Side-chain swaps in a nanobody designed against a DUF433 domain-containing protein

Target, a DUF433 domain-containing protein from Bacteroidota: MQTLASYITVNPNIQFGKPVFKGTRVPVESLFWHLEKGISLNSFLEDFPSVAKNQAEAVIEWSAKHFAIPAIIEDETTIG

Starting nanobody, numbered sequentially along the chain: QVQLVESGGGLVQPGGSLRLSCAASGFTIKDYIMGWYRQAPGKQRELVARFITERVSAYADSVKGRFTISGDNAKNTVYLQMNSLKPEDTAVYYCNADNVDGPADDDDGVYWGQGTQVTVSS

In silico complex, binder last:
Amino acid sequence: MQTLASYITVNPNIQFGKPVFKGTRVPVESLFWHLEKGISLNSFLEDFPSVAKNQAEAVIEWSAKHFAIPAIIEDETTIG
Amino acid sequence: QVQLVESGGGLVQPGGSLRLSCAASGFTIKDYIMGWYRQAPGKQRELVARFITERVSAYADSVKGRFTISGDNAKNTVYLQMNSLKPEDTAVYYCNADNVDGPADDDDGVYWGQGTQVTVSS
């Protein structure tokens, strides 16, 4: 339960190979587009009931861990 | 019984606009992720835009800011408004419907239209 591969899959026949939540056809990026619009995680899960809450939370936690690495945000030309 | 019928393609000059329509029958579009894909001659089919929910859409980087996908549940139709068209947008545009609420191995819920030609040329 500790790796991203436990929660997402990539299959060329599903969503043209875009990552989906494991066991579903729901693109992982859809979660982030919902959050970007200010739509809650719970509302996202209601829209896509095939996605389990722990899957969505695991993806969010994984993302948060990867922003904890200082090098990911050290491009001063991008930030300005 | 399930059909997706695209319309609205045509010939347009660079900088012009077109609006594509995809009328669906046999299912309700609000239960699907609807999308537009395109395929130029000799190229692989590529994603253009997804209508994920009434509030959430996604776009390929190459069309962001120029194309807008929208849906009309009452008409069971999705649209692609294409502005600032470039010769690189020339392709056959396909409507797609994907029932993403089902299990991953449910291929019966994926539908494609016949395609509509968009040509951007002087």
């Amino acid at each position: 339960m500790q790796t991203l591969a436990s929660y997402i899959t990539v299959n060329p026949n599903i969503q043209f190979g875009k990552p989906v939540f494991k066991g579903t056809r729901v693109p992982v990026e859809s979660l982030f587009w919902h959050l970007e619009k200010g739509i809650s995680l719970n509302s996202f899960l209601e829209d896509f009931p095939s996605v389990a809450k722990n899957q969505a939370e695991a993806v969010i936690e994984w993302s948060a861990k990867h922003f904890a690495i200082p090098a990911i945000i050290e491009d001063e030309t991008t930030i300005g | 019984q399930v059909q997706l019928v695209e319309s609205g393609g045509g010939l347009v000059q660079p900088g012009g606009s077109l609006r594509l329509s995809c009328a669906a029958s046999g299912f309700t579009i609000k239960d699907y992720i609807m999308g537009w894909y395109r395929q130029a001659p000799g190229k692989q089919r590529e994603l253009v835009a997804r209508f994920i929910t009434e509030r959430v859409s996604a776009y390929a980087d190459s069309v962001k800011g120029r194309f807008t996908i929208s849906g009309d549940n009452a008409k069971n139709t999705v649209y692609l408004q294409m502005n600032s068209l470039k010769p690189e947008d020339t392709a056959v545009y396909y409507c797609n419907a994907d029932n993403v609420d089902g299990p991953a191995d449910d291929d019966d819920g994926v539908y494609w239209g016949q395609g509509t030609q968009v040509t951007v040329s002087s």

All structures and outcomes described here are computed predictions, and none has been measured in an experiment.

1. The nanobody receives Val56Leu in CDR2 and Gly102Ala in CDR3. Predicted binding is weaker than for the starting design, which remains the baseline. Val56 rests against the target's helical Trp33 and His34, while Gly102 only grazes its Arg25 and Ser50. The variant cannot be placed reliably on the target, so whether leucine crowds the helix or alanine restricts the loop is unresolved.

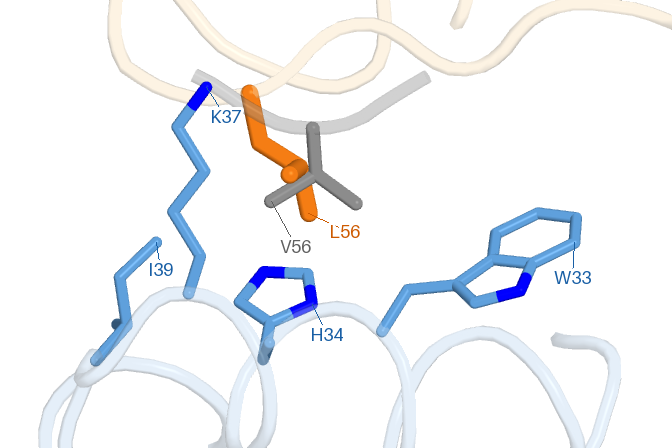
Val56Leu is shown beside target Trp33, His34, Lys37 and Ile39, with the old side chain gray, the new one orange and target residues blue. The close-ups each come from a single predicted structure, whose polar contacts are dashed; the text goes by what most predictions agree on, which may be fewer bonds.

2. Arg50Phe and Ile52Arg, both in CDR2, together underperform the baseline in silico and are dropped. Arg50 hydrogen-bonds to target Gln15 and forms a salt bridge with Glu29, despite lying near the like-charged Lys18. Ile52 touches target Ser30 and Phe48. No dependable model of the new complex emerges. Phenylalanine cannot make arginine's polar bonds, and a charge may be unwelcome beside Phe48, so either swap could be responsible.

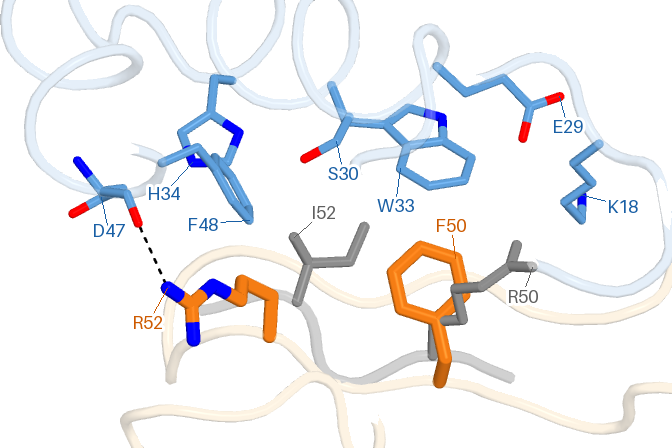
Arg50Phe and Ile52Arg are shown with target Lys18, Glu29, Ser30, Trp33, His34, Asp47 and Phe48.

3. With Ala58Val in CDR2 and Asp101Gln in CDR3, predicted binding is stronger, and both swaps enter the baseline. Valine offers a larger nonpolar surface to the same partner, target Trp33. Asp101 made only marginal contact with the target's Asp47 to Ser50 stretch, whereas Gln101 hydrogen-bonds to the Asp47 backbone and Ser50 and lies against Phe48 and Pro49. A longer, neutral amide plausibly suits a site next to an acid, although the credit cannot be divided. Elsewhere, nanobody Ile33 shifts from target Phe48 to Pro27, Thr53 gains a hydrogen bond to target His34, and Arg50 leaves target Lys18.

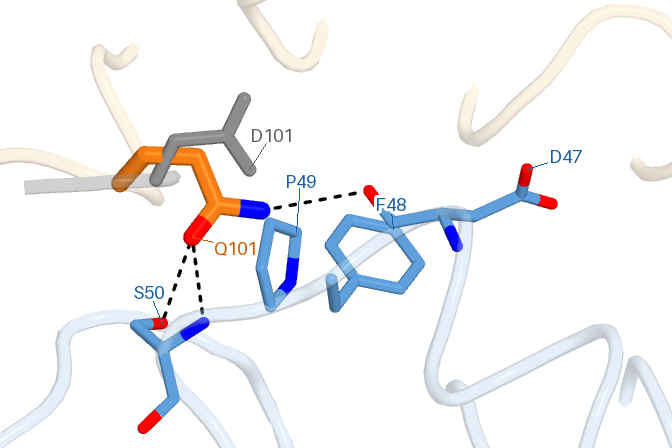
Asp101Gln is shown with target Asp47, Phe48, Pro49 and Ser50.

4. This round combines Ile33Asn in CDR1 with Gly102Ala. The pair underperforms by a wide margin in silico and is discarded. Ile33 makes a nonpolar contact with target Pro27, for which a small polar amide is probably a poor substitute. Gly102 merely brushes target Arg25 but may give CDR3 useful flexibility. The variant's placement is too uncertain to test either idea.

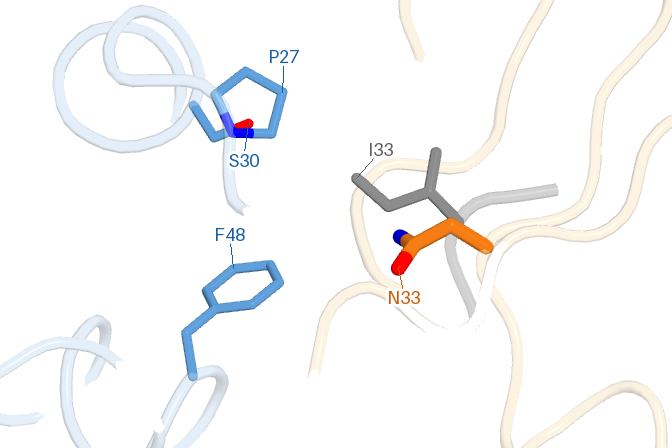
Ile33Asn is shown with target Pro27, Ser30 and Phe48.

5. Predicted binding is much weaker after Val56Lys and the CDR3 swap Val110Trp, so the baseline stands. Lysine brings a charge to where valine meets target Trp33 and His34, near the positive Lys37. Tryptophan adds bulk at a position that scarcely reaches target Arg25. The complex is not modelled reliably, but the losses with both leucine and lysine are consistent with position 56 preferring a compact side chain.

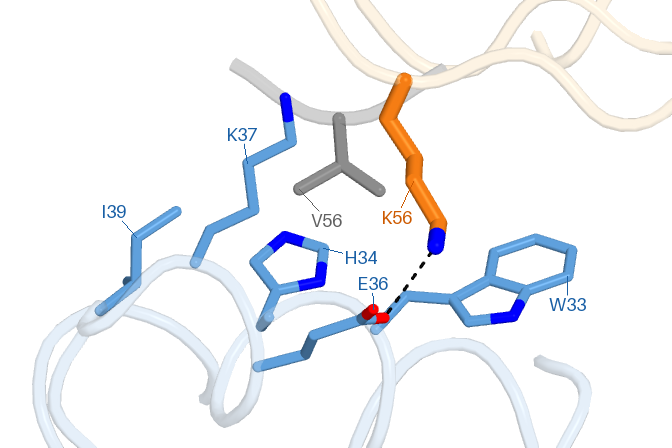
Val56Lys is shown with target Trp33, His34, Glu36, Lys37 and Ile39.

6. Arg55Tyr and Val58Tyr place aromatic rings in CDR2. The variant underperforms in silico and is not kept. Tyr55 retains arginine's contact with target Ile39 but loses the hydrogen bond to Ser43 and the salt bridge with Asp47. Tyr58 meets target Trp33, as valine did. The lost polar bonds are the likeliest cost, and added contacts from Arg50, Ile52 and Thr53 to target Lys18, Trp33 and His34, respectively, do not appear to compensate.

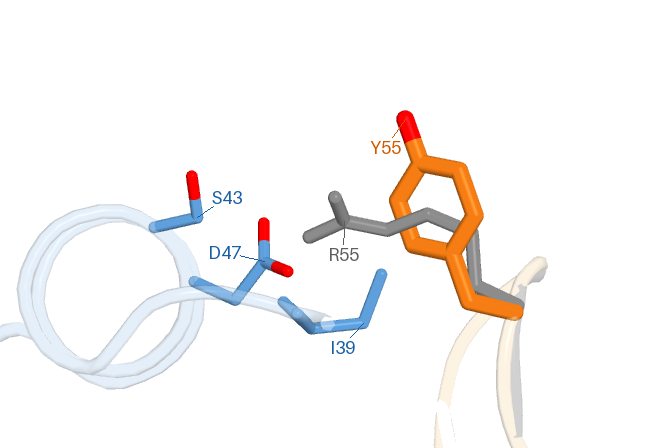
Arg55Tyr is shown with target Ile39, Ser43 and Asp47.

7. Pairing Arg55Tyr with Gln101Leu gives weaker predicted binding, and the baseline is unchanged. The swaps remove the groups that bond to the target's Asp47 region: the arginine that pairs with its side chain and the glutamine amide that reaches its backbone and Ser50. Leucine could cover target Phe48 and Pro49, but its side chain cannot hydrogen-bond. This explanation rests on the old contacts, because the variant has no well-defined binding mode.

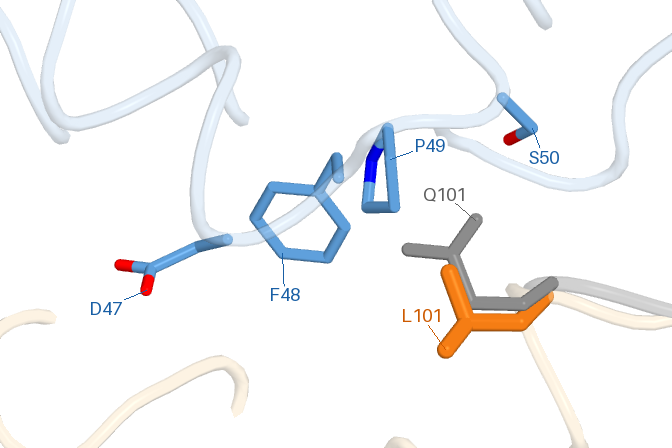
Gln101Leu is shown with target Asp47, Phe48, Pro49 and Ser50.

8. The CDR3 swaps Val100Leu and Asp107Tyr underperform severely in silico, and neither is retained. Val100 sits against target Arg25 and Phe48, while Asp107 is only loosely associated with target Asn13 and Arg25. Both replacements are larger, and tyrosine also removes a negative charge. Crowding at position 100 is possible, but no trustworthy structure is available to show it.

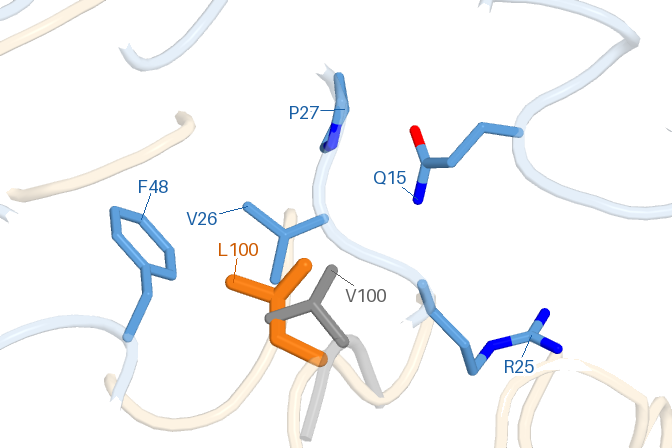
Val100Leu is shown with target Gln15, Arg25, Val26, Pro27 and Phe48.

9. When Val100Pro accompanies Gly102Phe, predicted binding is much weaker, and the pair is set aside. Proline constrains the backbone where valine meets target Arg25 and Phe48, and phenylalanine replaces a flexible glycine at the edge of the interface. The model cannot settle on an arrangement for the complex. These losses and those of rounds 1, 4 and 8 suggest that this part of CDR3 depends on its shape, though neither position is tested alone.

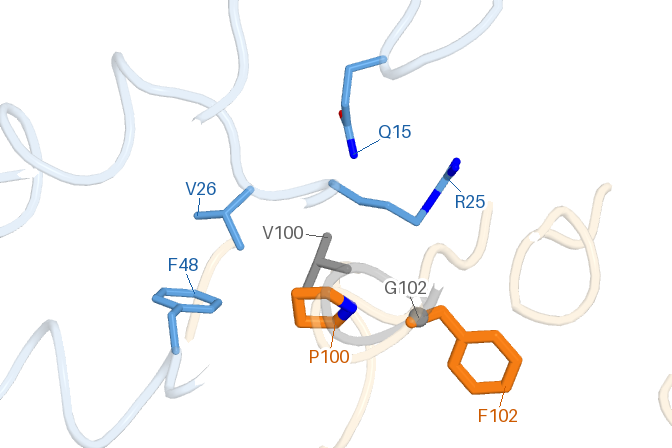
Val100Pro and Gly102Phe are shown with target Gln15, Arg25, Val26 and Phe48.

10. Ile33Met and Ile52His together outperform the baseline by a wide margin in silico, and both are carried forward. Met33 keeps the contact with target Pro27 and also reaches Phe48. His52 trades isoleucine's contact with Phe48 for the target's helical Glu29 and Ser30, hydrogen-bonding to the serine. The swaps may be complementary, with flexible methionine covering the nonpolar patch while histidine, more compact than the arginine of round 2, serves the polar one. Thr53 also fits more closely against target His34, while Asp106 loses a backbone hydrogen bond to target Arg25.

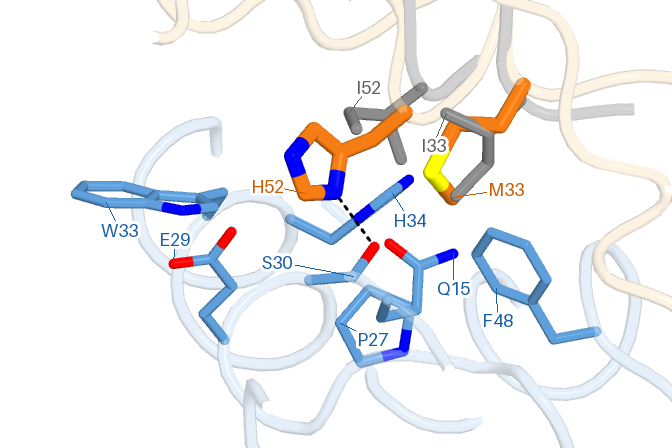
Ile52His and Ile33Met are shown with target Gln15, Pro27, Glu29, Ser30, Trp33, His34 and Phe48.

11. Thr53Ser and Ser57Ala each make a CDR2 side chain smaller. Predicted binding is stronger, and this variant becomes the baseline. Ser53 preserves the hydrogen bond to target His34 and the contacts with His34 and Phe48, but no longer touches Asp47. Position 57 has no consistent target partner before or after, and Val100 loses contact with target Arg25. The contacts do not explain the gain.

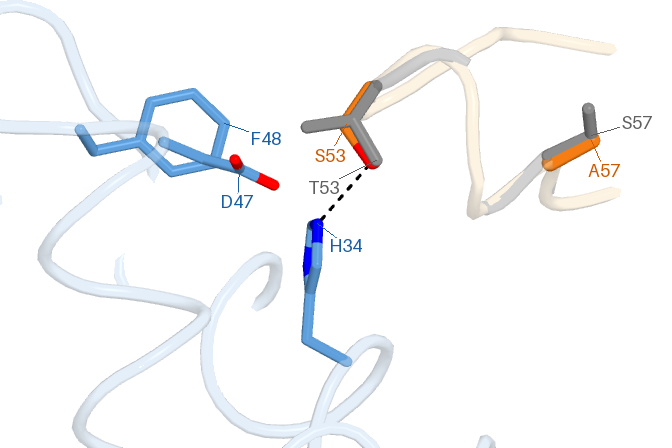
Thr53Ser and Ser57Ala are shown with target His34, Asp47 and Phe48.

12. With Asn99Arg and Asp107Ser in CDR3, predicted binding is essentially unchanged, so the baseline is kept. Asn99 hardly reached target Arg25, whereas Arg99 lies against it and makes backbone hydrogen bonds to Arg25 and Gln15. Ser107 loses aspartate's faint contact with target Asn13. Nanobody Asp98 gains a bond to the target Gln15 backbone, and Arg50 reaches target Phe16. Repulsion may offset these additions, since Arg99 is close to target Arg25 and Arg50 again approaches target Lys18.

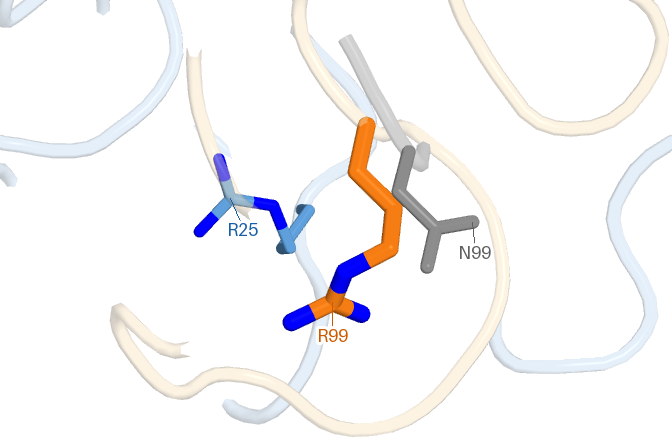
Asn99Arg is shown with target Arg25.

13. The combination of Ser53Gly in CDR2 and Asp98Tyr in CDR3 underperforms in silico and is dropped. Glycine loses the hydrogen bond to target His34 and the contact with Phe48. Asp98 hydrogen-bonds to target Gln15 and forms a salt bridge with Arg25. Tyr98 gives up that charge pair, instead bonding to the Gln15 backbone and resting against Gln15, Phe16 and Arg25. Only tyrosine replaces what it removes, making the glycine the more likely cost.

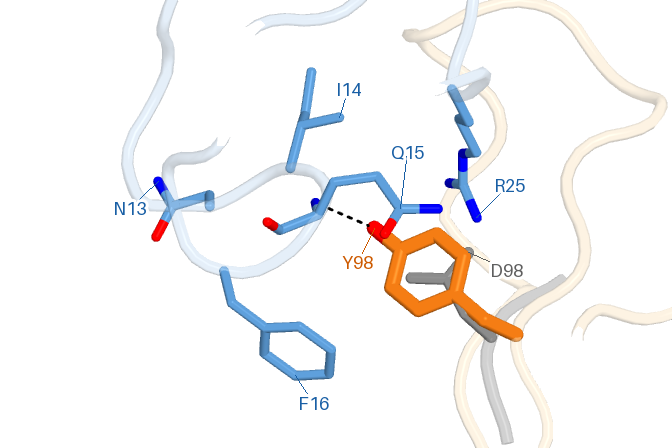
Asp98Tyr is shown with target Asn13, Ile14, Gln15, Phe16 and Arg25.

14. Arg50Lys and Glu54Asp conserve the charges in CDR2. The variant performs about as well as the baseline in silico and does not replace it. Lys50 keeps the hydrogen bond to target Gln15, which suggests that either long, basic donor can serve here. Glu54 had no lasting target contact, while Asp54 sits near the like-charged target Asp47. Val100 regains contact with target Arg25, with no evident net benefit.

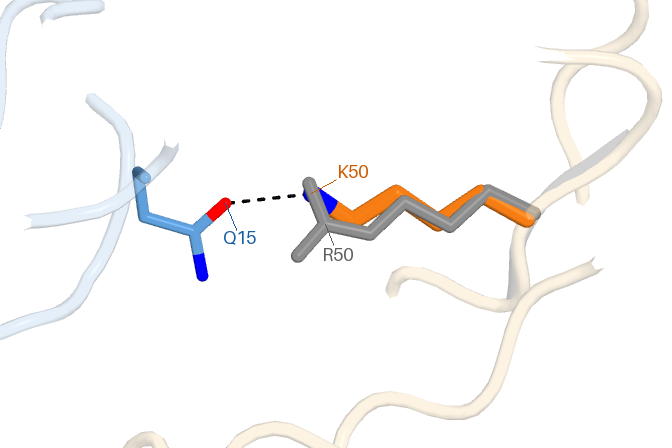
Arg50Lys is shown with target Gln15.

15. Val58Ser and the CDR3 swap Ala104Asp give weaker predicted binding and are not adopted. Both positions keep their target partners, Trp33 for Ser58 and Gly23 and Thr24 for Asp104. Serine, however, offers the indole ring less nonpolar surface, and aspartate brings a charge against the target loop without gaining a salt bridge. Either mismatch could account for the loss. Ser53 also fits less closely against target His34, while Val100 picks up target Arg25.

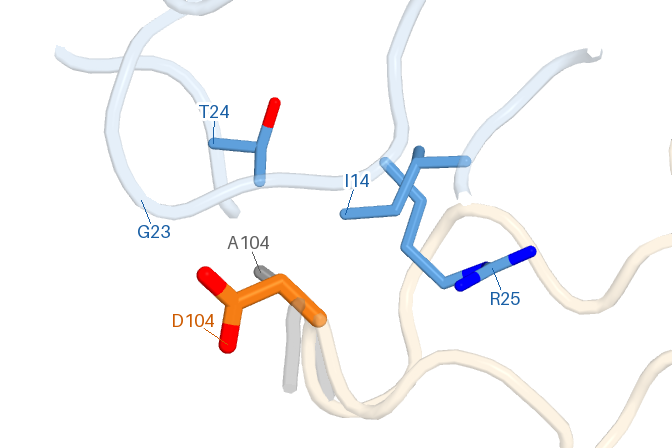
Ala104Asp is shown with target Ile14, Gly23, Thr24 and Arg25.

16. Asp98Tyr, now paired with Pro103Met in CDR3, leaves predicted binding about level, and the baseline holds. Tyr98 again exchanges the salt bridge for a bond to the target Gln15 backbone and contacts with Gln15, Phe16 and Arg25. Met103 makes a backbone hydrogen bond to target Arg25, which proline only skimmed. Val100 and Ala104 lose target Val26 and Thr24, respectively. The result supports Ser53Gly as the main cost in round 13, although Met103 could be masking a penalty from tyrosine.

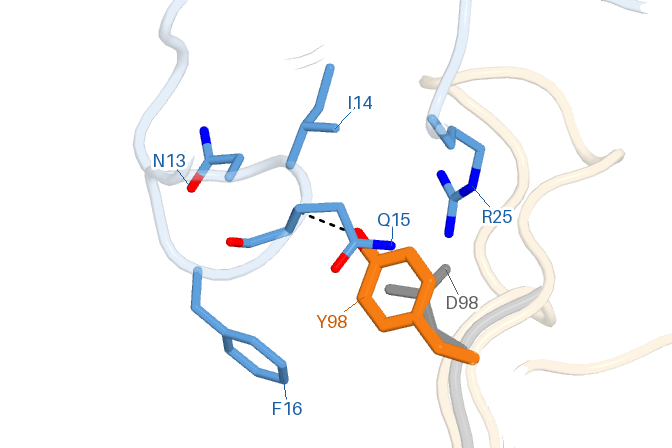
Asp98Tyr is shown with target Asn13, Ile14, Gln15, Phe16 and Arg25.

The best design is the baseline from round 11, carrying Ile33Met, Ile52His, Thr53Ser, Ser57Ala, Ala58Val and Asp101Gln. Its interface is modelled with confidence, and its predicted binding is much stronger than that of the starting design.

Final nanobody: QVQLVESGGGLVQPGGSLRLSCAASGFTIKDYMMGWYRQAPGKQRELVARFHSERVAVYADSVKGRFTISGDNAKNTVYLQMNSLKPEDTAVYYCNADNVQGPADDDDGVYWGQGTQVTVSS

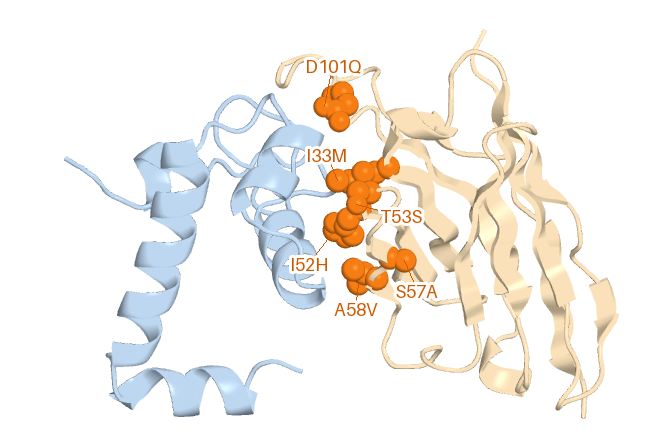
The whole final complex is shown with the target pale blue, the nanobody pale orange and side chains that differ from the start as orange spheres.

Because the swaps come in pairs, preferences at single positions are inferences. On the target's helices, the predictions favor compact nonpolar side chains against Trp33, supplied by nanobody Val56 and Val58. They also favor well-placed polar partners: His52 for target Ser30, a small hydroxyl at position 53 for target His34, and Arg55 for target Ser43 and Asp47.

On the target's loops, Pro27, Val26 and Phe48 suit nonpolar cover from nanobody Met33 and Val100, and Phe16 is met by framework Tyr37 and Trp112. Target Gln15 accepts arginine or lysine at position 50. Asp98 bonds to target Gln15 and Arg25, though tyrosine may be tolerated, and a small, neutral Ala104 fits against target Gly23 and Thr24. Glutamine at position 101 belongs to an improving pair, but its hydrogen bonds are not among the final model's steady contacts.

The predictions disfavor variants that lengthen Val56, replace Val100 with leucine or proline, fill in Gly102, or remove the polar bonding groups at positions 50, 53 and 55. The same holds for those with asparagine at 33, arginine at 52, serine or tyrosine at 58, or aspartate at 104. Extra contacts bring no predicted gain where they come with like charges facing each other.